Engineer: The site on this target, the addiction module toxin RelE from the Microgenomates group, mixes greasy side chains with lysines and arginine across helices and a strand. How does a nanobody cover the nonpolar parts while accommodating the charges?

The target sequence is: MTTISFSKEAKKFLSKLNSADRNKIAKALKKISANPLVGEKLKGEYEGLFKLYAWPYRVIYGFEDTNKIVLVVTIGHRQGVYKK

The starting nanobody is: QVQLQESGGGLVQAGGSLRLSCAASGSDSVIMITGWYRQAPGKEREFVAGIEIDGSTNYADSVKGRFTISRDNAKNTVYLQMNSLKPEDTAVYYCAVSLSFRAGPERYRTRFMDYWGQGTQVTVSS

This is the structural model for those sequences.
């Protein structure tokens, strides 16, 4: 059984969301719980972490396989895709 | 840190109803799972009903169809509506919460709950 814990930053972001947006995040958490390797592996600043989209948000998380622990490092709005 | 306060317990005749409330307080905490548990004298604490952050609900087989768990997000309060009460439902009822997300059948085990209320007595007389 995988345990998903949250950083202080991720907790704060979640606390600001309405119920509908929290449901979007919960759906992503269920996917991660079923398979912690489901996310896209990241490089650069977040090397060793994973990204999973929960549109319009993204979840950045790490996975420790030995103890089956996921830490959600940050959750943020998926910005930067706009065209005029 | 989360503080939990149960209310609504009491004495009721068999066939009656009670509504328990679990009010949560504490800054910057998002509750992933809230559960109701009960403990009768001489028995281990057992799962009764739970509600998850996405509103999904789960029930012990012994209470399905009689008990309903619900949540009022504006009040940070979770309710347990208990209908068709039986003497076997007599117990101290506790609410508990987890700040970690877990899925699967074991997620409601008492060891996974981070904070517990003090409990409220429910007594069902015949």
């Amino acid at each position: 059984m995988t345990t998903i814990s949250f950083s202080k930053e991720a907790k704060k972001f979640l606390s600001k969301l309405n119920s509908a947006d929290r449901n979007k995040i919960a759906k992503a958490l269920k996917k991660i719980s079923a398979n912690p390797l489901v996310g896209e592996k990241l490089k650069g600043e977040y090397e060793g972490l994973f990204k999973l989209y929960a549109w319009p948000y993204r979840v950045i998380y790490g996975f420790e396989d030995t103890n089956k622990i996921v830490l959600v490092v940050t959750i943020g709005h998926r910005q930067g895709v706009y065209k005029k | 840190q989360v503080q939990l306060q149960e209310s609504g317990g009491g004495l009721v005749q068999a066939g009656g109803s009670l509504r328990l409330s679990c009010a949560a307080s504490g800054s910057d905490s998002v509750i992933m799972i809230t559960g109701w548990y009960r403990q009768a004298p001489g028995k281990e604490r057992e799962f009764v009903a739970g509600i998850e952050i996405d509103g999904s609900t789960n029930y012990a087989d012994s209470v399905k169809g009689r008990f309903t768990i619900s949540r009022d997000n504006a009040k940070n309060t979770v309710y347990l509506q208990m209908n068709s009460l039986k003497p076997e439902d007599t117990a101290v009822y506790y609410c508990a919460v987890s700040l970690s997300f877990r899925a699967g059948p074991e997620r409601y085990r008492t060891r996974f709950m981070d904070y517990w209320g003090q409990g409220t007595q429910v007594t069902v007389s015949s």

Analyst: We can compare variants with the current lead, the best design so far. Structures and binding changes alike are computed by a model, not measured. Numbering runs sequentially along each chain, without an antibody scheme. Substituted residues belong to the binder, and their contact partners to the target.

Engineer: Take V30W, S56Q and R107F. Val30 in CDR1 rests against target Leu14 and Ser15, while Ser56 in CDR2 grazes Lys30 and Arg107 in CDR3 grazes Met1.

Analyst: The predicted effect is strongly negative. No reliable binding arrangement emerges. Tryptophan may be too bulky for valine's place, though the other substitutions could contribute.

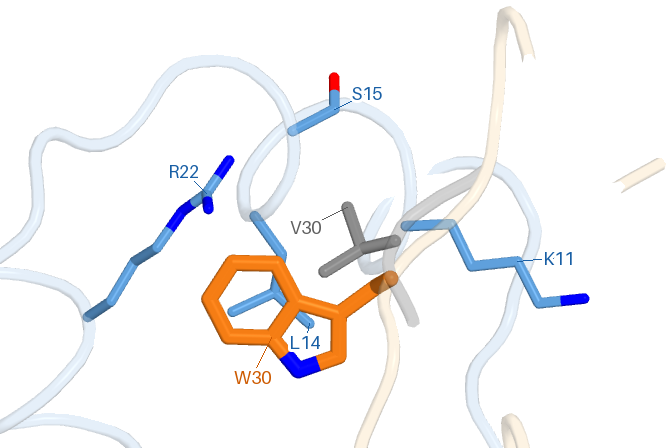
V30W beside target Lys11, Leu14, Ser15 and Arg22, with the old side chain gray, the new one orange and target residues blue. These views use one predicted model apiece and draw its polar contacts as dashes; only those that persist from model to model count as bonds in the text.

Engineer: What about R102L and R111S in CDR3? Arg102 contacts target Met1 and Thr3, hydrogen bonding to the latter. Arg111 has no steady partner.

Analyst: This variant is expected to be a much weaker binder, and its placement is uncertain. Leucine's side chain cannot hydrogen bond, which may matter in this background.

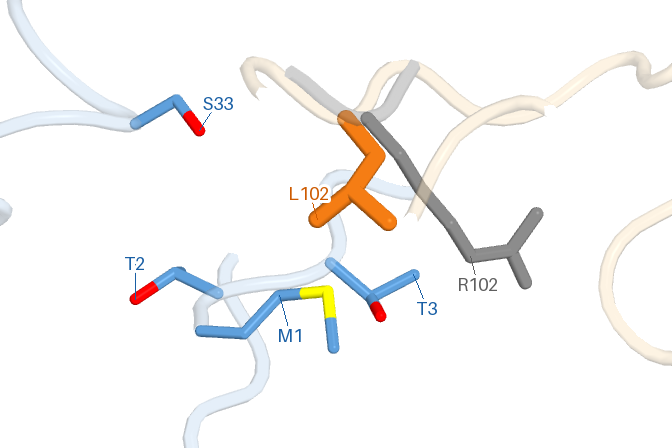
R102L near target Met1, Thr2, Thr3 and Ser33.

Engineer: And M32L, F101W and R107Y? Met32 touches target Phe6, and Arg107 skims Met1. Phe101 sits against Ile4, Phe6, Leu29 and Lys30, with a backbone-to-backbone hydrogen bond to Ile4.

Analyst: A much weaker binder is expected, with no dependable pose. The larger ring and branched leucine may fit poorly around Phe6.

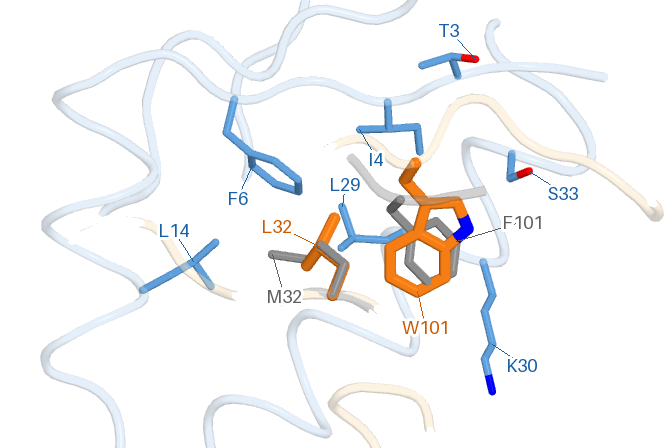
F101W and M32L, laid onto the earlier pose, near target Ile4, Phe6 and Leu29.

Engineer: Suppose we combine S56K, L99P and F101I. Ser56 and Leu99 lightly touch target Lys30 and Phe6 respectively, and Phe101 occupies that nonpolar patch.

Analyst: The predicted effect is heavily negative, and the complex is poorly defined. Isoleucine offers less surface, proline may distort CDR3, and lysine could repel Lys30.

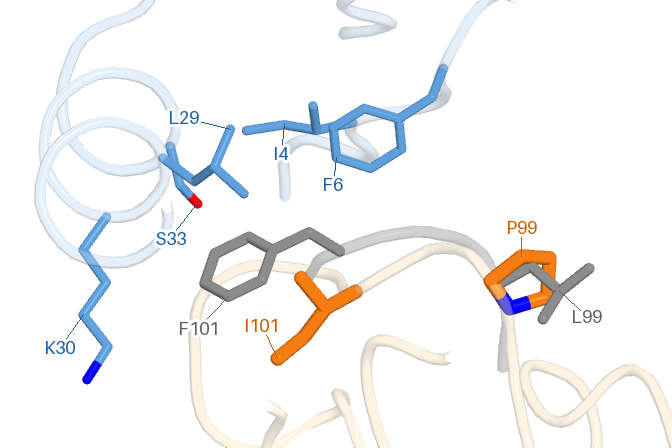
F101I and L99P, laid onto the earlier pose, near target Ile4, Phe6 and Leu29.

Engineer: How do D54M, S56G and S100A fare? Asp54 in CDR2 contacts target Asn23 and Ala26 and forms a salt bridge with Lys30. Ser56 brushes Lys30, and Ser100 brushes Thr3, Ile4 and Ser5.

Analyst: Expect a far weaker binder. The model cannot place it reliably. Losing the charge that pairs with Lys30 is one plausible cause.

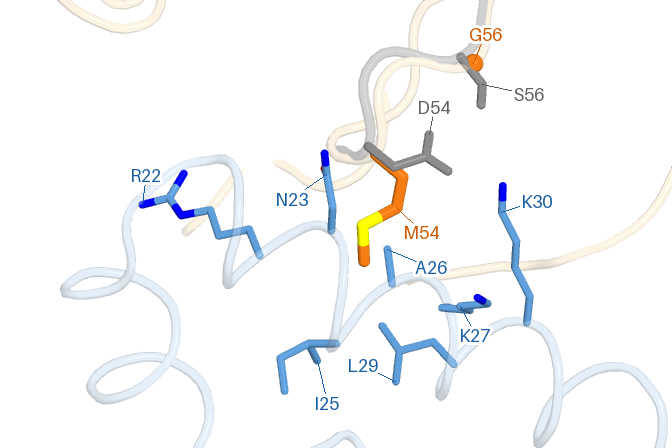
D54M and S56G, laid onto the earlier pose, near target Asn23, Ala26 and Lys30.

Engineer: D54F with F101M replaces both that salt-bridging aspartate and the ring beside target Ile4 and Leu29.

Analyst: Here the predicted effect is large and negative, without a trustworthy pose. Phenylalanine cannot balance lysine's charge, and flexible methionine may substitute poorly for a flat ring.

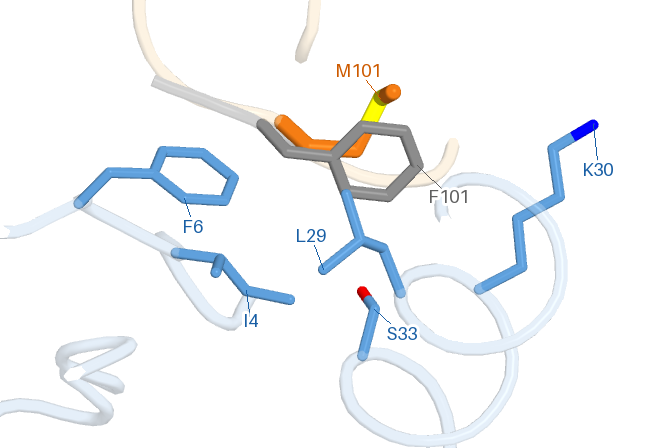
F101M, laid onto the earlier pose, near target Ile4, Phe6, Leu29 and Lys30.

Engineer: What of A103D and E106Y in CDR3? Both original residues graze target Met1, and Ala103 also grazes Ser33.

Analyst: The variant is expected to be a much weaker binder, its position unresolved. Such faint contacts don't explain that, though the loop's shape might change.

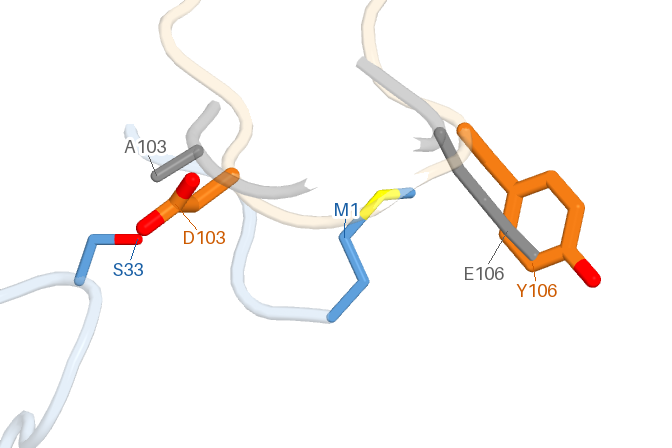
A103D and E106Y near target Met1 and Ser33.

Engineer: In CDR1, consider D28S and V30L. Asp28 has no lasting contact, while Val30 meets target Leu14 and Ser15.

Analyst: The predicted effect is sharply negative, and no clear docking results. As with tryptophan, a larger side chain at 30 may not fit, but neither variant isolates it.

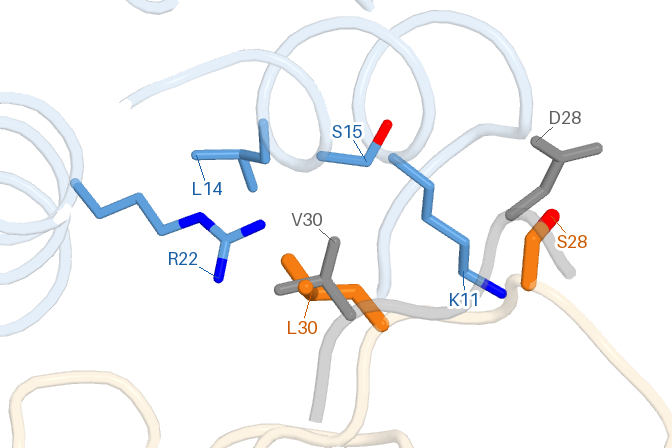
V30L and D28S with target Lys11, Leu14, Ser15 and Arg22.

Engineer: Now I53R, R102P and F112H. Ile53 in CDR2 lies against target Arg22, Arg102 contacts Met1 and hydrogen bonds to Thr3, and Phe112 touches Met1.

Analyst: A far weaker binder is expected, with no settled arrangement. Arginine would bring a like charge toward Arg22, and proline could strain CDR3.

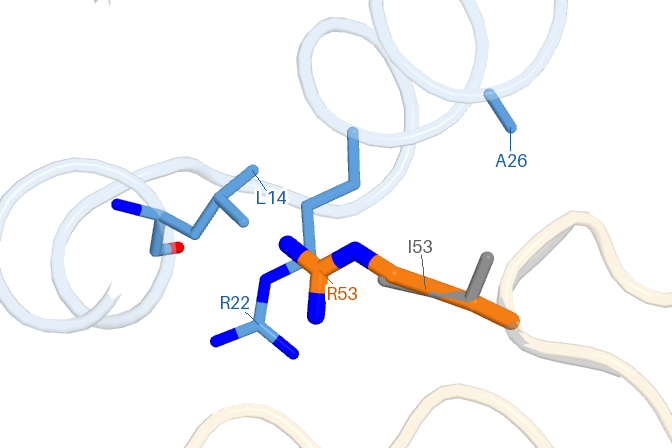
I53R, laid onto the earlier pose, near target Leu14, Arg22 and Ala26.

Engineer: What about I53W, S100K and R102L? Again Ile53 meets target Arg22 and Arg102 meets Met1 and Thr3, while Ser100 skims Thr3 through Ser5.

Analyst: This is expected to be a much stronger binder, and it becomes the current lead with all three substitutions. Trp53 spreads across target Leu14, Leu17, Arg22 and Ile25, with a hydrogen bond to Arg22 involving the backbone. Lys100 still only skims the strand, and Leu102 rests on Thr3.

Binder Val30 gains target Lys11, although Asp54 loses Asn23, framework Asn73 loses its hydrogen bond to Ser19, and framework Arg71 approaches the like-charged Arg22. The indole's broad nonpolar coverage is a likely contributor, but it isn't isolated. R102L also appeared in a losing variant, so its companions matter.

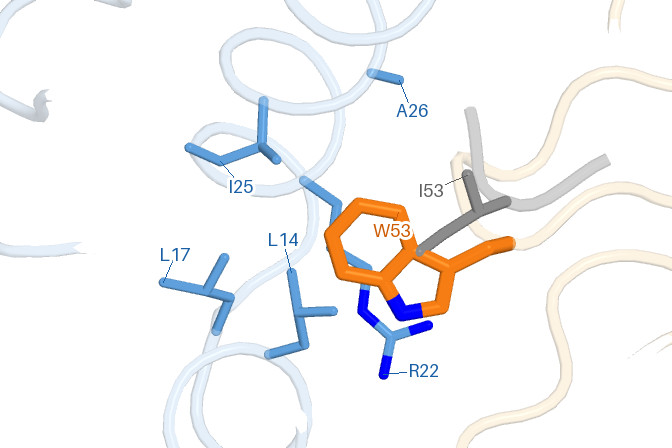
I53W among target Leu14, Leu17, Arg22, Ile25 and Ala26.

Engineer: From that lead, take D28T, M32D and F101W. Asp28 now grazes target Lys11, Met32 touches Phe6, and Phe101 retains its patch and backbone bond to Ile4.

Analyst: The predicted effect is strongly negative. The pose shifts, with Thr28 out of steady contact and Asp32 forming the salt bridge to target Lys30 that Asp54 loses. Trp101 touches Phe6, Ala26, Leu29 and Lys30 and hydrogen bonds to Ser33, but leaves Ile4. Val30 trades Lys11 and Leu14 for Phe6. The new contacts apparently cannot repay the lost strand pairing and nonpolar fit.

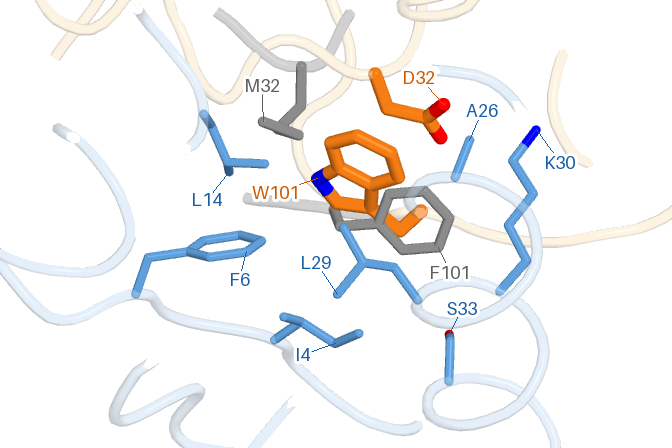
F101W and M32D near target Ile4, Phe6, Leu29, Lys30 and Ser33.

Engineer: And V30E, W53L and L99I? Val30 contacts target Lys11 and Leu14, Trp53 covers Leu14, Leu17, Arg22 and Ile25, and Leu99 brushes Phe6.

Analyst: Expect a much weaker binder, with no credible placement. Leucine probably cannot span the indole's patch, and glutamate puts charge beside Leu14.

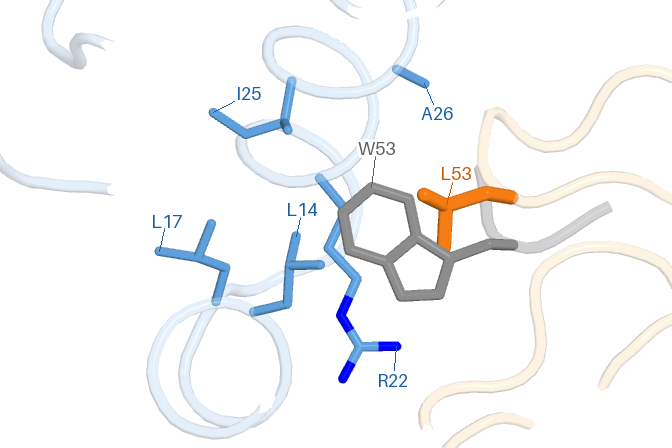
W53L among target Leu14, Leu17, Arg22 and Ile25.

Engineer: S29D, T110E and R111S all replace residues without steady target contacts. What happens?

Analyst: The predicted effect is about neutral, so the lead stays. Asp29 forms a salt bridge with target Lys11, while Glu110 and Ser111 stay unengaged. An exposed ion pair may gain little over contact with water.

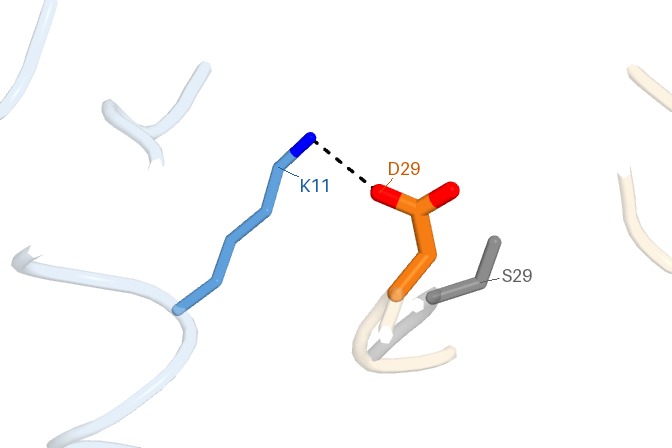
S29D beside target Lys11.

Engineer: How about F101L and F112L? Phe101 contacts target Ile4, Phe6, Leu29 and Lys30, and Phe112 contacts Met1.

Analyst: A much weaker binder is expected. Leu101 keeps the backbone bond and touches Ile4 and Leu29, but loses Phe6 and Lys30. Leu112 still meets Met1, and Trp53 gains Ala26. This suggests the backbone bond is insufficient without the ring's coverage, although position 112 may contribute.

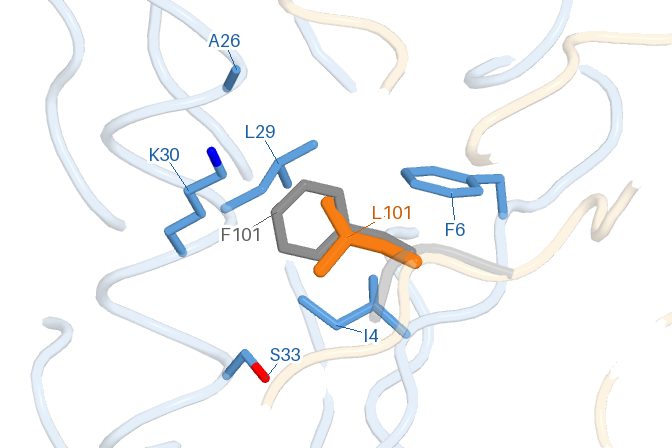
F101L near target Ile4, Phe6, Leu29 and Lys30.

Engineer: Consider W53I and K100T. Trp53 spans the patch from target Leu14 to Ile25, and Lys100 lightly touches the strand.

Analyst: The predicted effect is severely negative, and the pose becomes uncertain. Both variants that shrink Trp53 fare badly, supporting a role for the large ring, though each carries other changes.

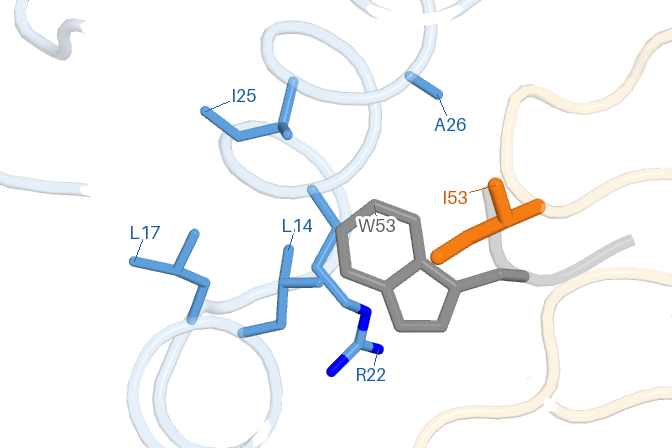
W53I among target Leu14, Leu17, Arg22 and Ile25.

Engineer: What do R109S and T110E do? Neither original CDR3 residue has a steady partner.

Analyst: Predicted binding is essentially unchanged, and the lead stands. Neither replacement engages the target, which may explain the tolerance.

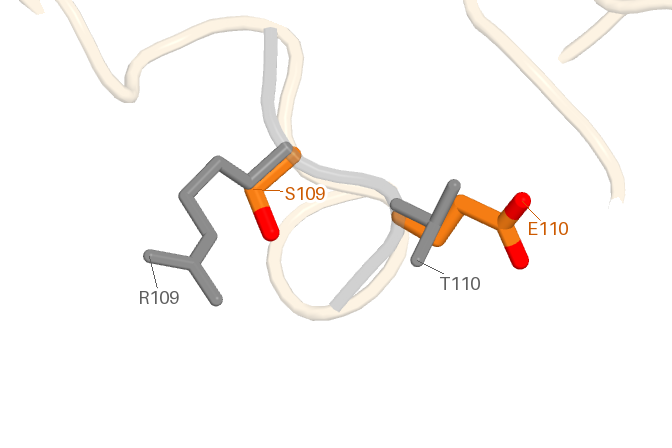
R109S and T110E, with no target residue close enough to draw.

Engineer: Take K100G, F101R and F112G. Lys100 skims the target strand, Phe101 sits by Ile4, Phe6 and Leu29, and Phe112 touches Met1.

Analyst: This is expected to be a far weaker binder, with no convincing docking. Arginine puts charge into a greasy patch near Lys30, and the glycines may loosen the loop.

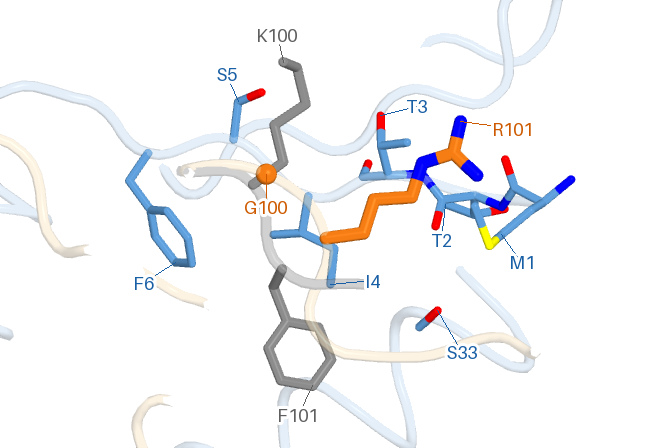
F101R and K100G, laid onto the earlier pose, near target Thr3, Ile4, Ser5 and Phe6.

Engineer: And D54S with L102I? Asp54 touches target Ala26 and pairs with Lys30, while Leu102 rests on Thr3.

Analyst: The predicted effect is very negative, and the arrangement unreliable. Every variant replacing Asp54 fares poorly, so its charge may help, though isoleucine's branching could also disturb CDR3.

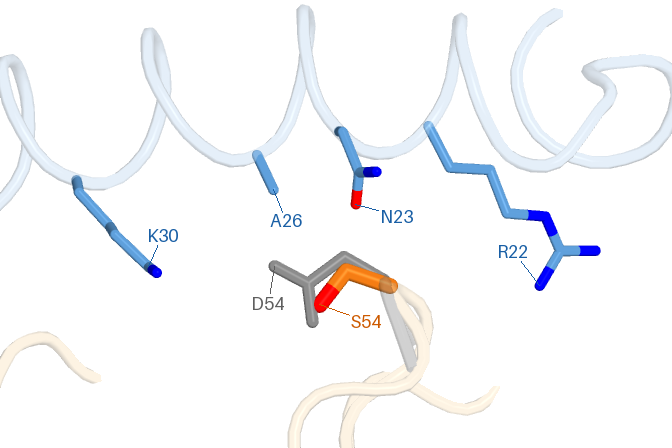
D54S, laid onto the earlier pose, near target Arg22, Asn23, Ala26 and Lys30.

Engineer: What about R109S together with R111S? Neither arginine makes lasting contact with the target.

Analyst: This variant is expected to be a stronger binder and becomes the current lead. Neither serine engages the target, but the loop's contacts rearrange. Binder Lys100 settles against Thr3, Phe101 gains Ser33, Leu102 moves from Thr3 to Thr2, and Phe112 leaves Met1. Less positive charge near a basic target, or altered loop shape, may explain it. Each substitution appeared in a neutral variant containing T110E, so neither earns the credit alone.

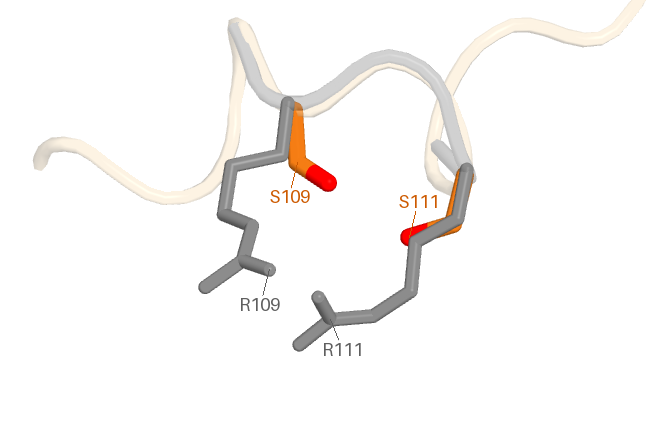
R109S and R111S, with no target residue close enough to draw.

Engineer: Which design is best overall?

Analyst: That one, carrying I53W, S100K, R102L, R109S and R111S. It is expected to be a much stronger binder than the start, with a confidently predicted interface.

Its sequence is: QVQLQESGGGLVQAGGSLRLSCAASGSDSVIMITGWYRQAPGKEREFVAGIEWDGSTNYADSVKGRFTISRDNAKNTVYLQMNSLKPEDTAVYYCAVSLKFLAGPERYSTSFMDYWGQGTQVTVSS

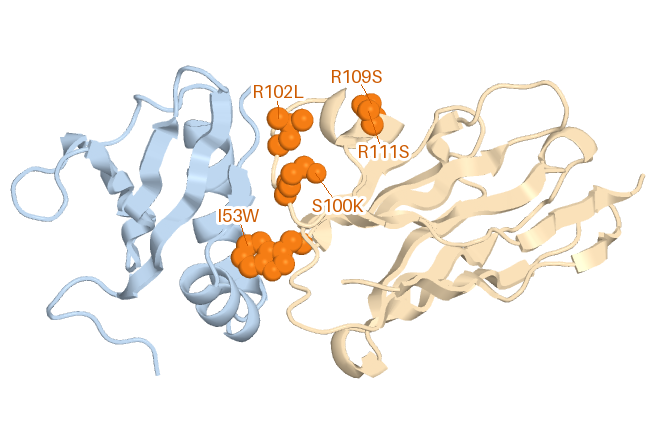
The final complex, with the target pale blue, the binder pale orange and side chains that differ from the start as orange spheres.

Engineer: So what does this target want from a binder?

Analyst: The predictions favor two aromatic anchors. Trp53 covers target Leu14, Leu17, Ile25 and Arg22. Phe101 fits against Ile4, Phe6, Leu29 and Lys30 while its backbone pairs with the target strand.

Around them, they favor compact Val30 against Leu14, nonpolar Met32 against Phe6, and Asp54 by Ala26, although its salt bridge to Lys30 is absent from the final model. Binder Lys100, Leu102, Ala103 and Phe112 cover the target's N-terminal residues, with serines favored together at 109 and 111.

They argue against shrinking Trp53, replacing Phe101 with either smaller or larger side chains, enlarging Val30, or putting charge into the nonpolar patches. An added salt bridge need not improve predicted binding. Because substitutions always come in groups, these preferences remain inferences.